# Designing a minibinder against a phage tail assembly chaperone

The target is a tail assembly chaperone from an uncultured Caudovirales phage, and the sequence used may be one domain of it.

Target sequence: MTLTYTWAVTSLKKTTDVALDIDNVVVQTTWTCTGTDEDGDSGTFNGATPFPLSSVDPATFIPYEDLTEADVLGWIQAVVVGGYKDHVDAQINKQIALQKDPVVEVPEGDFPWEEPTPTPPAS

Starting binder, 92 residues: GETVKVTLDGKTYTGTLIYANDKKNSIAVFEVEIPKVEIKEVVATDKDGKKYPAAASDLQDPSDTTLYDLTVAVQAPSKDLTITIIPEDENN

Modelled complex:
């Protein structure tokens, strides 16, 4: 079963790296990964990923005012790999499976041993 | 799987390691079921008391609706950690 994925950044946290004198370093993200199957059923994982100040590379650093969602998603997707991505997929597929085969509550009065009137049988 | 100790309001919950990467800028990812809570902060601490950057997902509803599924990502060189969840103050 093939899923189509849509990713989004939902929040950022930033701080100043005093040791490197770099302002506005993103250190935490929240994001969503939504998987949609060919039937149009979908599941969404609401994730969070930290980025330590030690991961800042001055040669490739993007100033905050120049960041795009695609840049931040690139960072997230580089970390959300292997078993982490498998966990995300498992959550998405669980949600999709519930849509395909929902657990349906049986209303009181619809139990198969009940008569059309509300009086329960005595044993 | 491997387990992790997670504390919330003085109570201990058992989390499960779902992923670890032992490279530079290592990440360890845990899953744990906890009561519904508004989370202020997540702190990861190693056996020596050193703290590491950590982030927690939004709470996901499990099928039973009494405990909620939380994913915690920690940037640490070791997966031998204790995770502390700090809830928001209830000042209404």
């Amino acid at each position: 079963m093939t899923l189509t994925y849509t990713w989004a950044v939902t929040s950022l946290k930033k701080t100043t790296d005093v040791a490197l004198d770099i302002d506005n370093v993103v250190v935490q993200t929240t994001w969503t990964c939504t998987g949609t199957d060919e039937d149009g059923d979908s599941g969404t994982f609401n994730g969070a990923t930290p980025f330590p100040l030690s991961s800042v590379d001055p040669a490739t650093f993007i100033p905050y005012e120049d960041l795009t969602e695609a840049d931040v998603l690139g960072w997230i997707q580089a970390v959300v790999v292997g078993g982490y991505k498998d966990h995300v997929d498992a959550q998405i597929n669980k949600q999709i499976a519930l849509q395909k085969d929902p657990v349906v509550e049986v209303p009181e009065g619809d139990f198969p041993w009940e008569e059309p009137t509300p009086t329960p049988p005595a044993s | 799987g491997e387990t992790v100790k997670v504390t919330l309001d003085g109570k201990t919950y058992t989390g499960t390691l779902i992923y670890a990467n032992d490279k530079k800028n290592s990440i360890a990812v845990f899953e744990v079921e906890i009561p519904k809570v508004e989370i202020k902060e997540v702190v990861a601490t190693d056996k020596d008391g050193k703290k590491y950057p950590a982030a927690a997902s939004d709470l996901q509803d499990p099928s039973d609706t009494t405990l909620y599924d939380l994913t915690v990502a920690v940037q640490a060189p070791s997966k031998d950690l204790t995770i502390t969840i700090i809830p928001e103050d209830e000042n209404n």

The site has two main parts. One is a strand surface that includes the target's Q28 and the stretch from F45 to F51, leading into a loop at P52. The other is helical and includes its V79, G83, Y84, H87 and Q91.

Nothing here is measured: every structure and outcome is a prediction. Each mutant carries swaps in the binder and is compared with the parent, the best design up to that point.

## The binder's central strands

Problem: Do I18L and A54L together help or harm binding?

Solution: They are predicted to harm it greatly. In the starting design, I18 on strand 2 rests against the target's H87, while A54 on strand 5 grazes its Q28 and P50. The mutant has no reliable placement. Leucine changes the branching at 18 and adds bulk at 54, and either could spoil the fit. The parent stays.

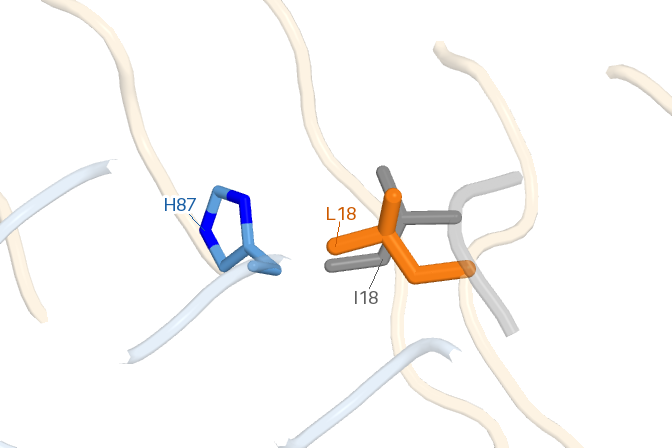
I18L near the target's H87, with the old side chain gray, the new one orange and target residues blue. Throughout, dashed lines are the polar contacts of just the one model drawn; the text counts only contacts that most of the models share.

Problem: Is the pair A55E and T71I expected to enhance or reduce affinity?

Solution: It is expected to reduce it sharply. A55 nestles among the target's Q28, A48, T49 and P50. T71, on strand 6, lies against the target's F45 and hydrogen-bonds to its H87. Glutamate brings length and charge to a snug spot, and isoleucine removes a hydroxyl. Either may explain the lack of a dependable pose, and both are dropped.

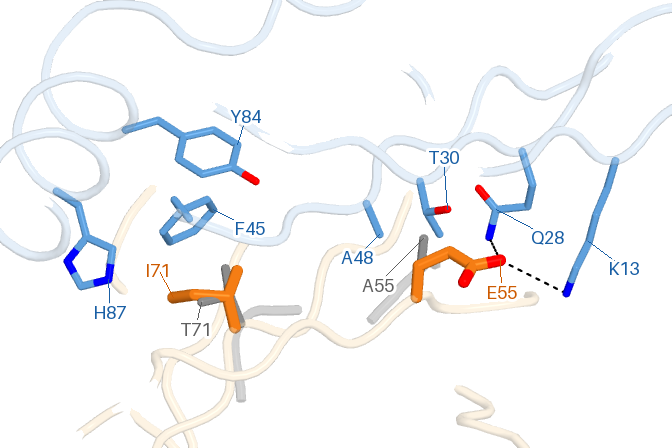
A55E and T71I with the target's Q28, F45, A48, Y84 and H87.

Problem: Could I27L with L67Y weaken the interaction?

Solution: Unlikely; the pair is predicted to strengthen it greatly. On strand 3, I27 packs only against the target's V79, whereas L27 also reaches its P50 and Y84. Loop position 67 makes no lasting contact with either side chain.

Elsewhere, the backbones of the binder's K40 and A54 gain hydrogen bonds to the target's K13 and Q28, respectively, and S57 gains contact with the target's N46. The binder loses E31's packing and T71's hydrogen bond at H87, along with D69's bond to Q91. Leucine branches farther from the backbone than isoleucine, which plausibly lets it bridge the two parts of the site, though its effect is not separated from that of Y67. This mutant becomes the parent.

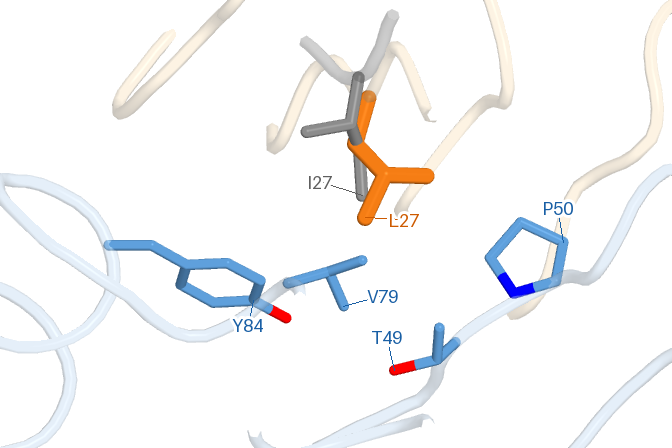
I27L with the target's T49, P50, V79 and Y84.

Problem: Do L27I and A55D help or harm binding?

Solution: They harm it badly in the prediction, and no convincing complex forms. Isoleucine may give up L27's reach to the target's P50 and Y84, while aspartate puts a charge where A55 fits against its A48 and T49. With both changed, this does not isolate the value of L27. The parent stands.

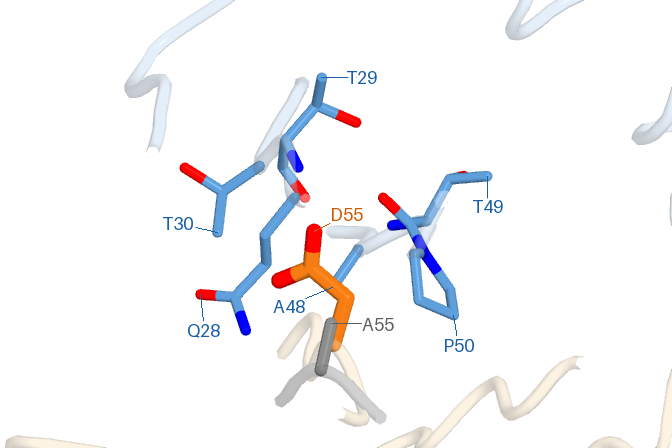
A55D overlaid on the parent's pose, with the target's Q28, A48, T49 and P50.

Problem: Is A73H expected to enhance or reduce affinity?

Solution: A large reduction is expected. The methyl group of A73, on strand 6, sits against the target's P50. With histidine the binder's position becomes uncertain, probably because a bulky, polar ring cannot fit so close to the proline. A73 stays.

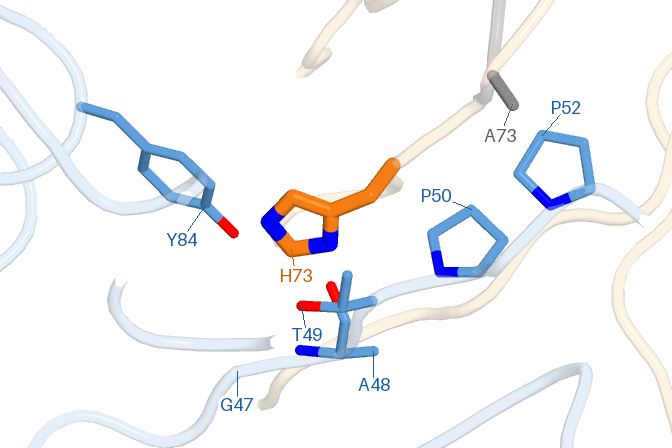
A73H overlaid on the parent's pose, with the target's A48, P50, P52 and Y84.

## The loops and the helix-facing surface

Problem: Could N25T with S57E weaken the interaction?

Solution: Yes, it likely weakens it severely. Both are loop positions: N25 only brushes the target's S55, while S57 lies against its N46 and G47. The mutant cannot be placed with confidence. A long, charged glutamate may crowd a spot that suits serine, but threonine could contribute too. Neither is kept.

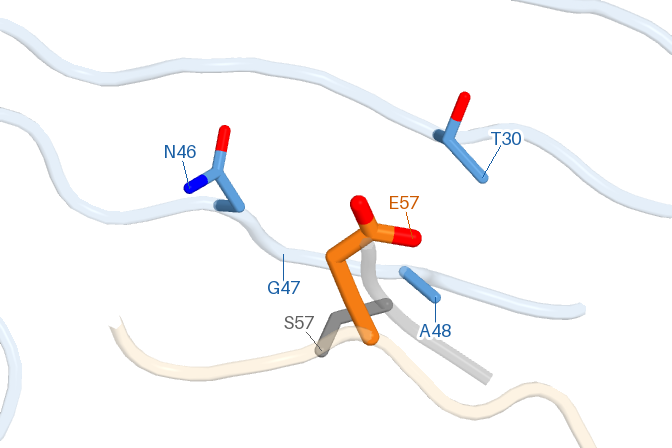
S57E with the target's T30, N46, G47 and A48.

Problem: Do I18N and T71S help or harm binding?

Solution: Considerable harm is predicted. N18 keeps only a trace of I18's contact with the target's H87. T71, which in this parent just skims the target's A48 and Y84, becomes a serine bonded to its Q91, and the binder sits differently. Both swaps remove nonpolar surface, and the new hydrogen bond apparently cannot compensate. The parent remains.

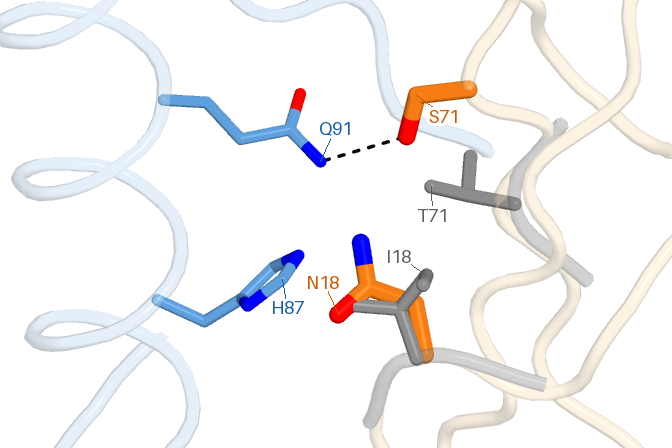
T71S and I18N with the target's H87 and Q91, the parent overlaid on the mutant's pose.

Problem: Is I18R expected to enhance or reduce affinity?

Solution: It is expected to reduce it steeply. I18 offers the target's H87 a compact hydrocarbon surface, whereas arginine is long, flexible and charged. No trustworthy pose emerges, which suggests that arginine is a poor substitute for that packing. I18 is retained.

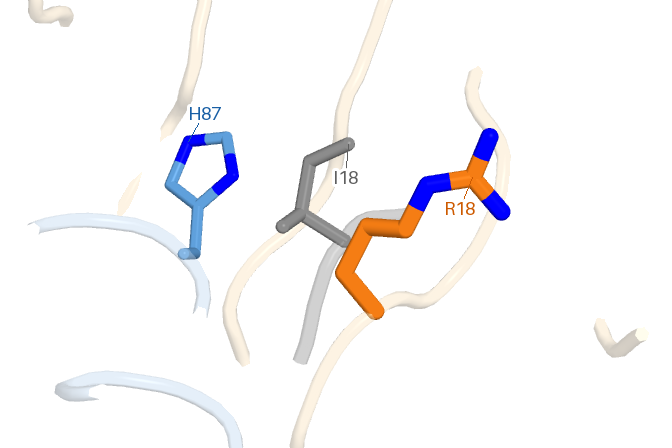
I18R beside the target's H87.

Problem: Could T71W weaken the interaction?

Solution: Yes, it is predicted to weaken it drastically. T71's light contact with the target's A48 and Y84 might suggest room to fill, yet the tryptophan mutant finds no settled position. The space is probably too narrow for an indole. Threonine stays.

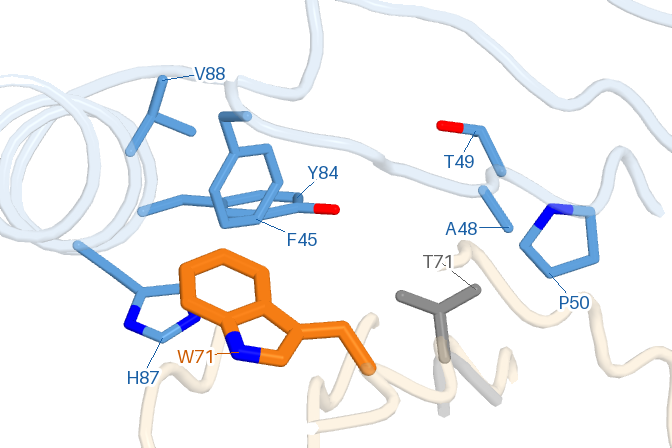
T71W overlaid on the parent's pose, with the target's F45, A48, Y84 and H87.

Problem: Does L27V help or harm binding?

Solution: It does major harm to modelled binding. L27 spans the target's P50, V79 and Y84, but valine scarcely reaches V79. The binder shifts, losing A54's backbone bond to the target's Q28 and the packing of S57 and D58 on its N46. Valine is also hydrophobic, so reach and shape appear to matter here. L27 is kept.

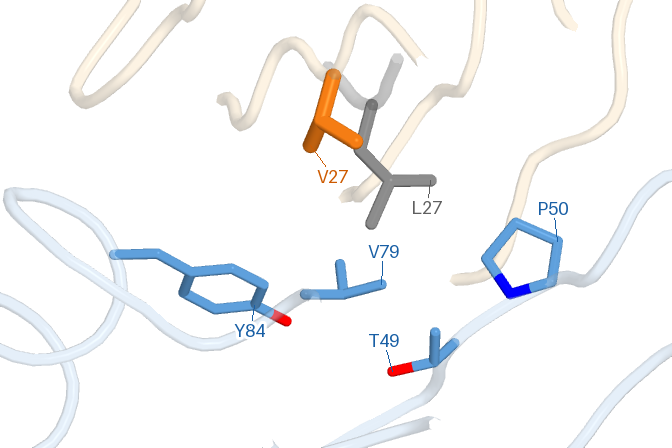
L27V with the target's T49, P50, V79 and Y84.

Problem: Is the pair I18N and Y19H expected to enhance or reduce affinity?

Solution: Expect a large reduction. These neighbours on strand 2 cover the target's helix, I18 at H87 and Y19 at G83 and Y84. Glycine leaves a flat patch that suits a broad ring. More polar replacements may cover the helix poorly, and the mutant has no credible pose, though the swaps cannot be judged separately. Both are discarded.

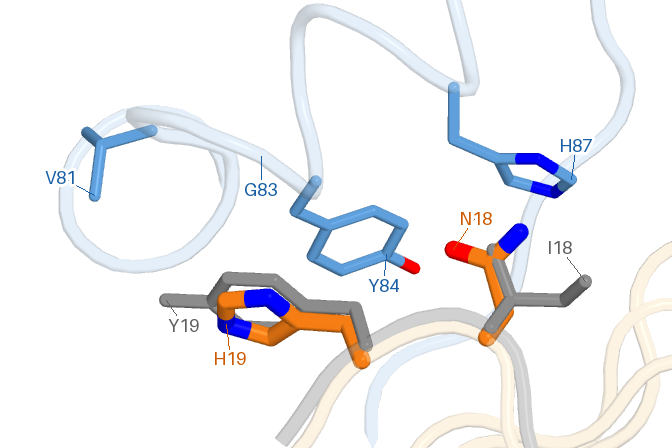
Y19H and I18N overlaid on the parent's pose, with the target's V81, G83, Y84 and H87.

Problem: Could Q60R weaken the interaction?

Solution: Yes, it likely weakens it a great deal. From its loop, Q60 packs against the target's F45 and N46 and hydrogen-bonds to the N46 backbone. R60 holds no lasting contact, and the binder adopts another pose. Glutamine's neutral amide can both donate and accept hydrogen bonds, a fit that the longer, donor-only arginine may be unable to copy. Q60 stays.

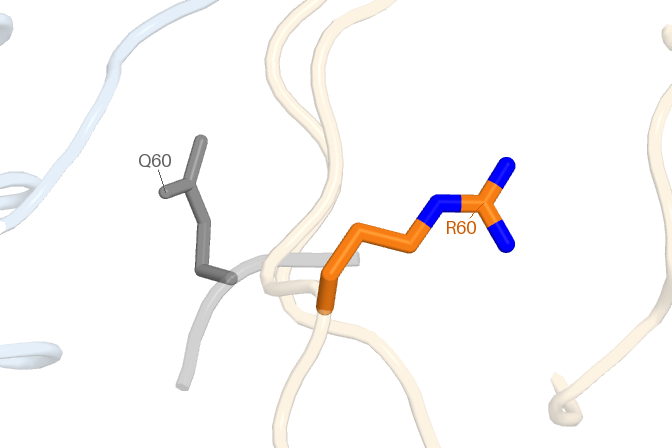
Q60R, with the parent overlaid on the mutant's pose.

Problem: Do Y19M and L27W help or harm binding?

Solution: They are predicted to harm it heavily. Y19 and L27 both touch the target's Y84. Methionine takes away a flat ring, while tryptophan may overfill the space between the target's P50, V79 and Y84. Either could account for the uncertain placement, and the parent is unchanged.

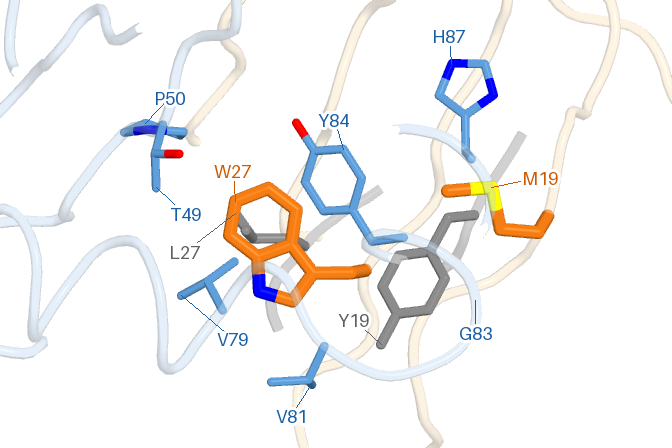
L27W and Y19M with the target's P50, V79, G83 and Y84.

## Strand 5 and the surrounding rim

Problem: Is the pair A54L and A55N expected to enhance or reduce affinity?

Solution: It is expected to reduce it greatly. A54's backbone bonds to the target's Q28, and A55 tucks against its Q28, A48, T49 and P50. With both enlarged, no reliable complex appears. Every larger residue tried at 55 fares badly, consistent with limited room, but each comes with a second swap. Both alanines stay.

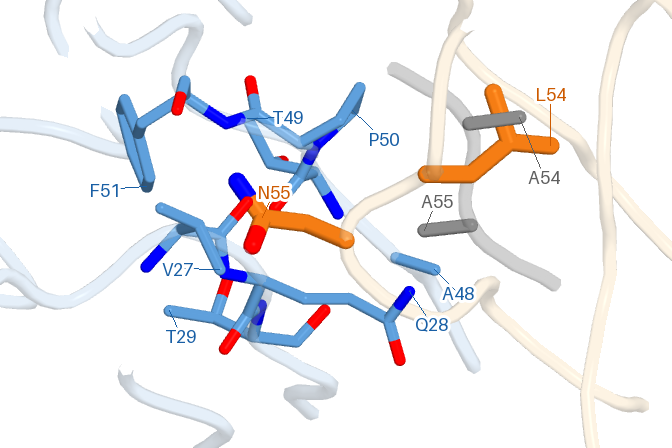
A55N and A54L overlaid on the parent's pose, with the target's Q28, A48, T49 and P50.

Problem: Could I18L with A56L weaken the interaction?

Solution: Yes, a large weakening is predicted. Locally little changes: L18 still packs on the target's H87, and L56, like A56, only grazes its T30 and A48. The binder's Q75 gains contact with the target's P50, but K40 loses its bond to K13 and the binder's P53 leaves P52. These contacts do not clearly explain so large a drop. Neither swap is adopted.

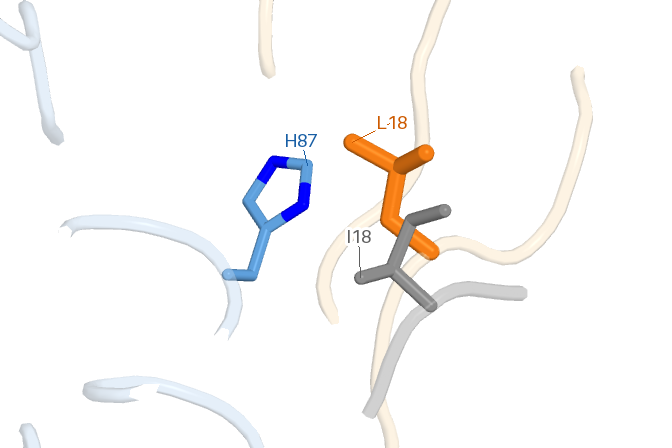
I18L beside the target's H87.

Problem: Do A56S and L59P help or harm binding?

Solution: They harm predicted binding substantially. S56 still skims the target's A48, but P59 loses the backbone hydrogen bond that L59 makes to the target's N46. The binder's K40 also loses its bond to K13, while Q75 picks up the target's P50. Proline lacks a backbone NH and constrains the loop, making it a plausible, unproven cause. The parent holds.

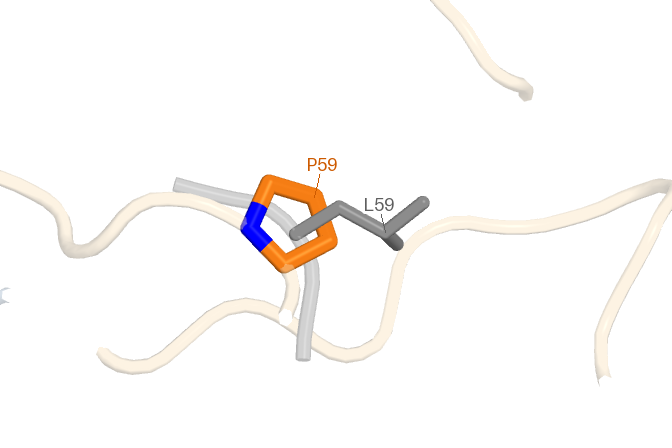
L59P, with the parent overlaid on the mutant's pose.

Problem: Is T65W expected to enhance or reduce affinity?

Solution: A large reduction is expected. Neither side chain at this loop position steadily touches the target, yet the binder's S57, D58 and L59 all lose contacts with the target's N46. L59 now packs on its Q91, and T71 bonds to its H87. The bulky ring may reshape the loop, an indirect effect that these contacts leave unconfirmed. T65 stays.

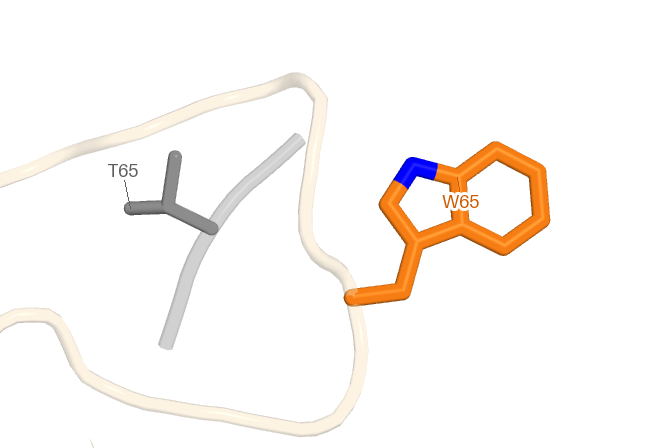
T65W, with the parent overlaid on the mutant's pose.

Problem: Could Q75L weaken the interaction?

Solution: Unlikely; it is predicted to strengthen it clearly. In the parent, Q75 on strand 6 has no steady partner, whereas L75 packs against the target's P50, F51 and P52. That stretch is largely nonpolar, so leucine probably suits it better than an amide does. The swap is made alone and earns the credit. This mutant becomes the parent.

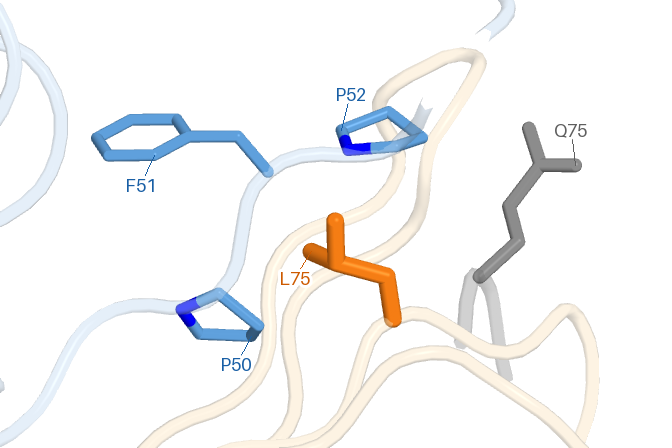
Q75L with the target's P50, F51 and P52, the parent overlaid on the mutant's pose.

Problem: Does K40Y help or harm binding?

Solution: It is predicted to harm it greatly. K40, on strand 4, bonds through its backbone to the target's K13, and Y40 makes no lasting contact. The binder's P53 and D58 also lose their packing on the target's P52 and N46. New contacts, from the binder's Y19 to V81, E31 to H87 and S57 to the N46 backbone, do not make up for this. Tyrosine has the same backbone groups as lysine, so the cause is probably indirect. K40 stays.

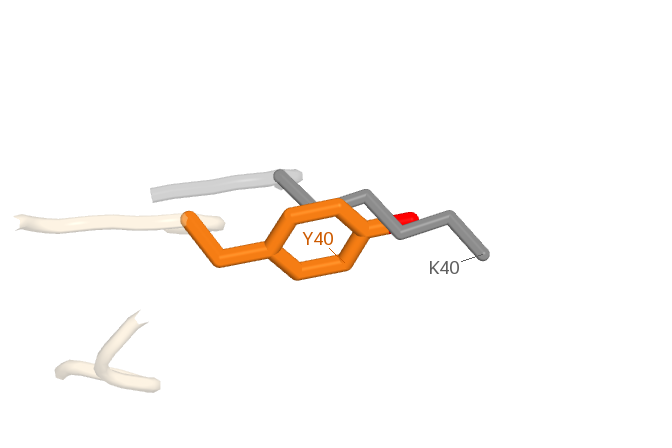
A close view of K40Y.

## The whole interface

The best design carries I27L, L67Y and Q75L. It is predicted to bind far better than the start, with a confidently modelled interface.

Final sequence: GETVKVTLDGKTYTGTLIYANDKKNSLAVFEVEIPKVEIKEVVATDKDGKKYPAAASDLQDPSDTTYYDLTVAVLAPSKDLTITIIPEDENN

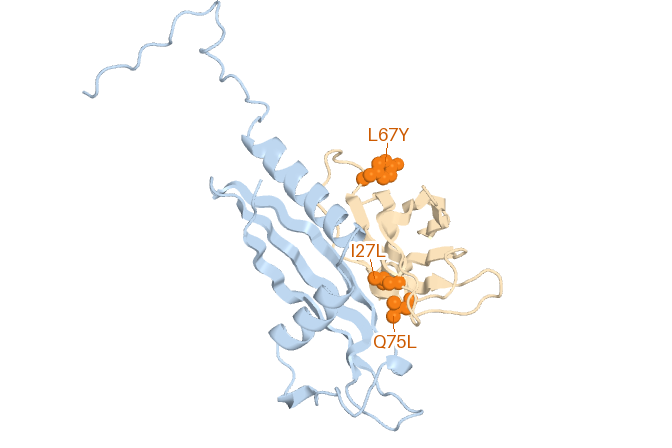
The final complex, with the target pale blue, the binder pale orange and side chains that differ from the start as orange spheres.

The predictions favor well-fitted nonpolar side chains on the binder's strands: leucine at 27 against the target's V79 and Y84, and leucine at 75 along its P50, F51 and P52. The binder's I18, Y19 and V29 cover the helix at G83, Y84 and H87. Y67 is carried along without evidence of a benefit of its own.

Where the binder closely approaches the target's strands, the predictions favor compact residues: alanine at 73 and threonine at 71, and, on evidence from paired swaps, alanine at 54 and 55 and serine at 57. They also favor preserving the hydrogen bonds from the backbones of the binder's K40, A54 and L59 to the target's K13, Q28 and N46, respectively, and from Q60 to the target's backbone at T44 and N46.

The changes to avoid, by these predictions, are bulk or charge in the tight spots, a shorter side chain at 27, arginine at 18 or 60, and probably proline at 59. Large rings at 40 and 65 are also disfavored, even though neither ring makes steady contact with the target.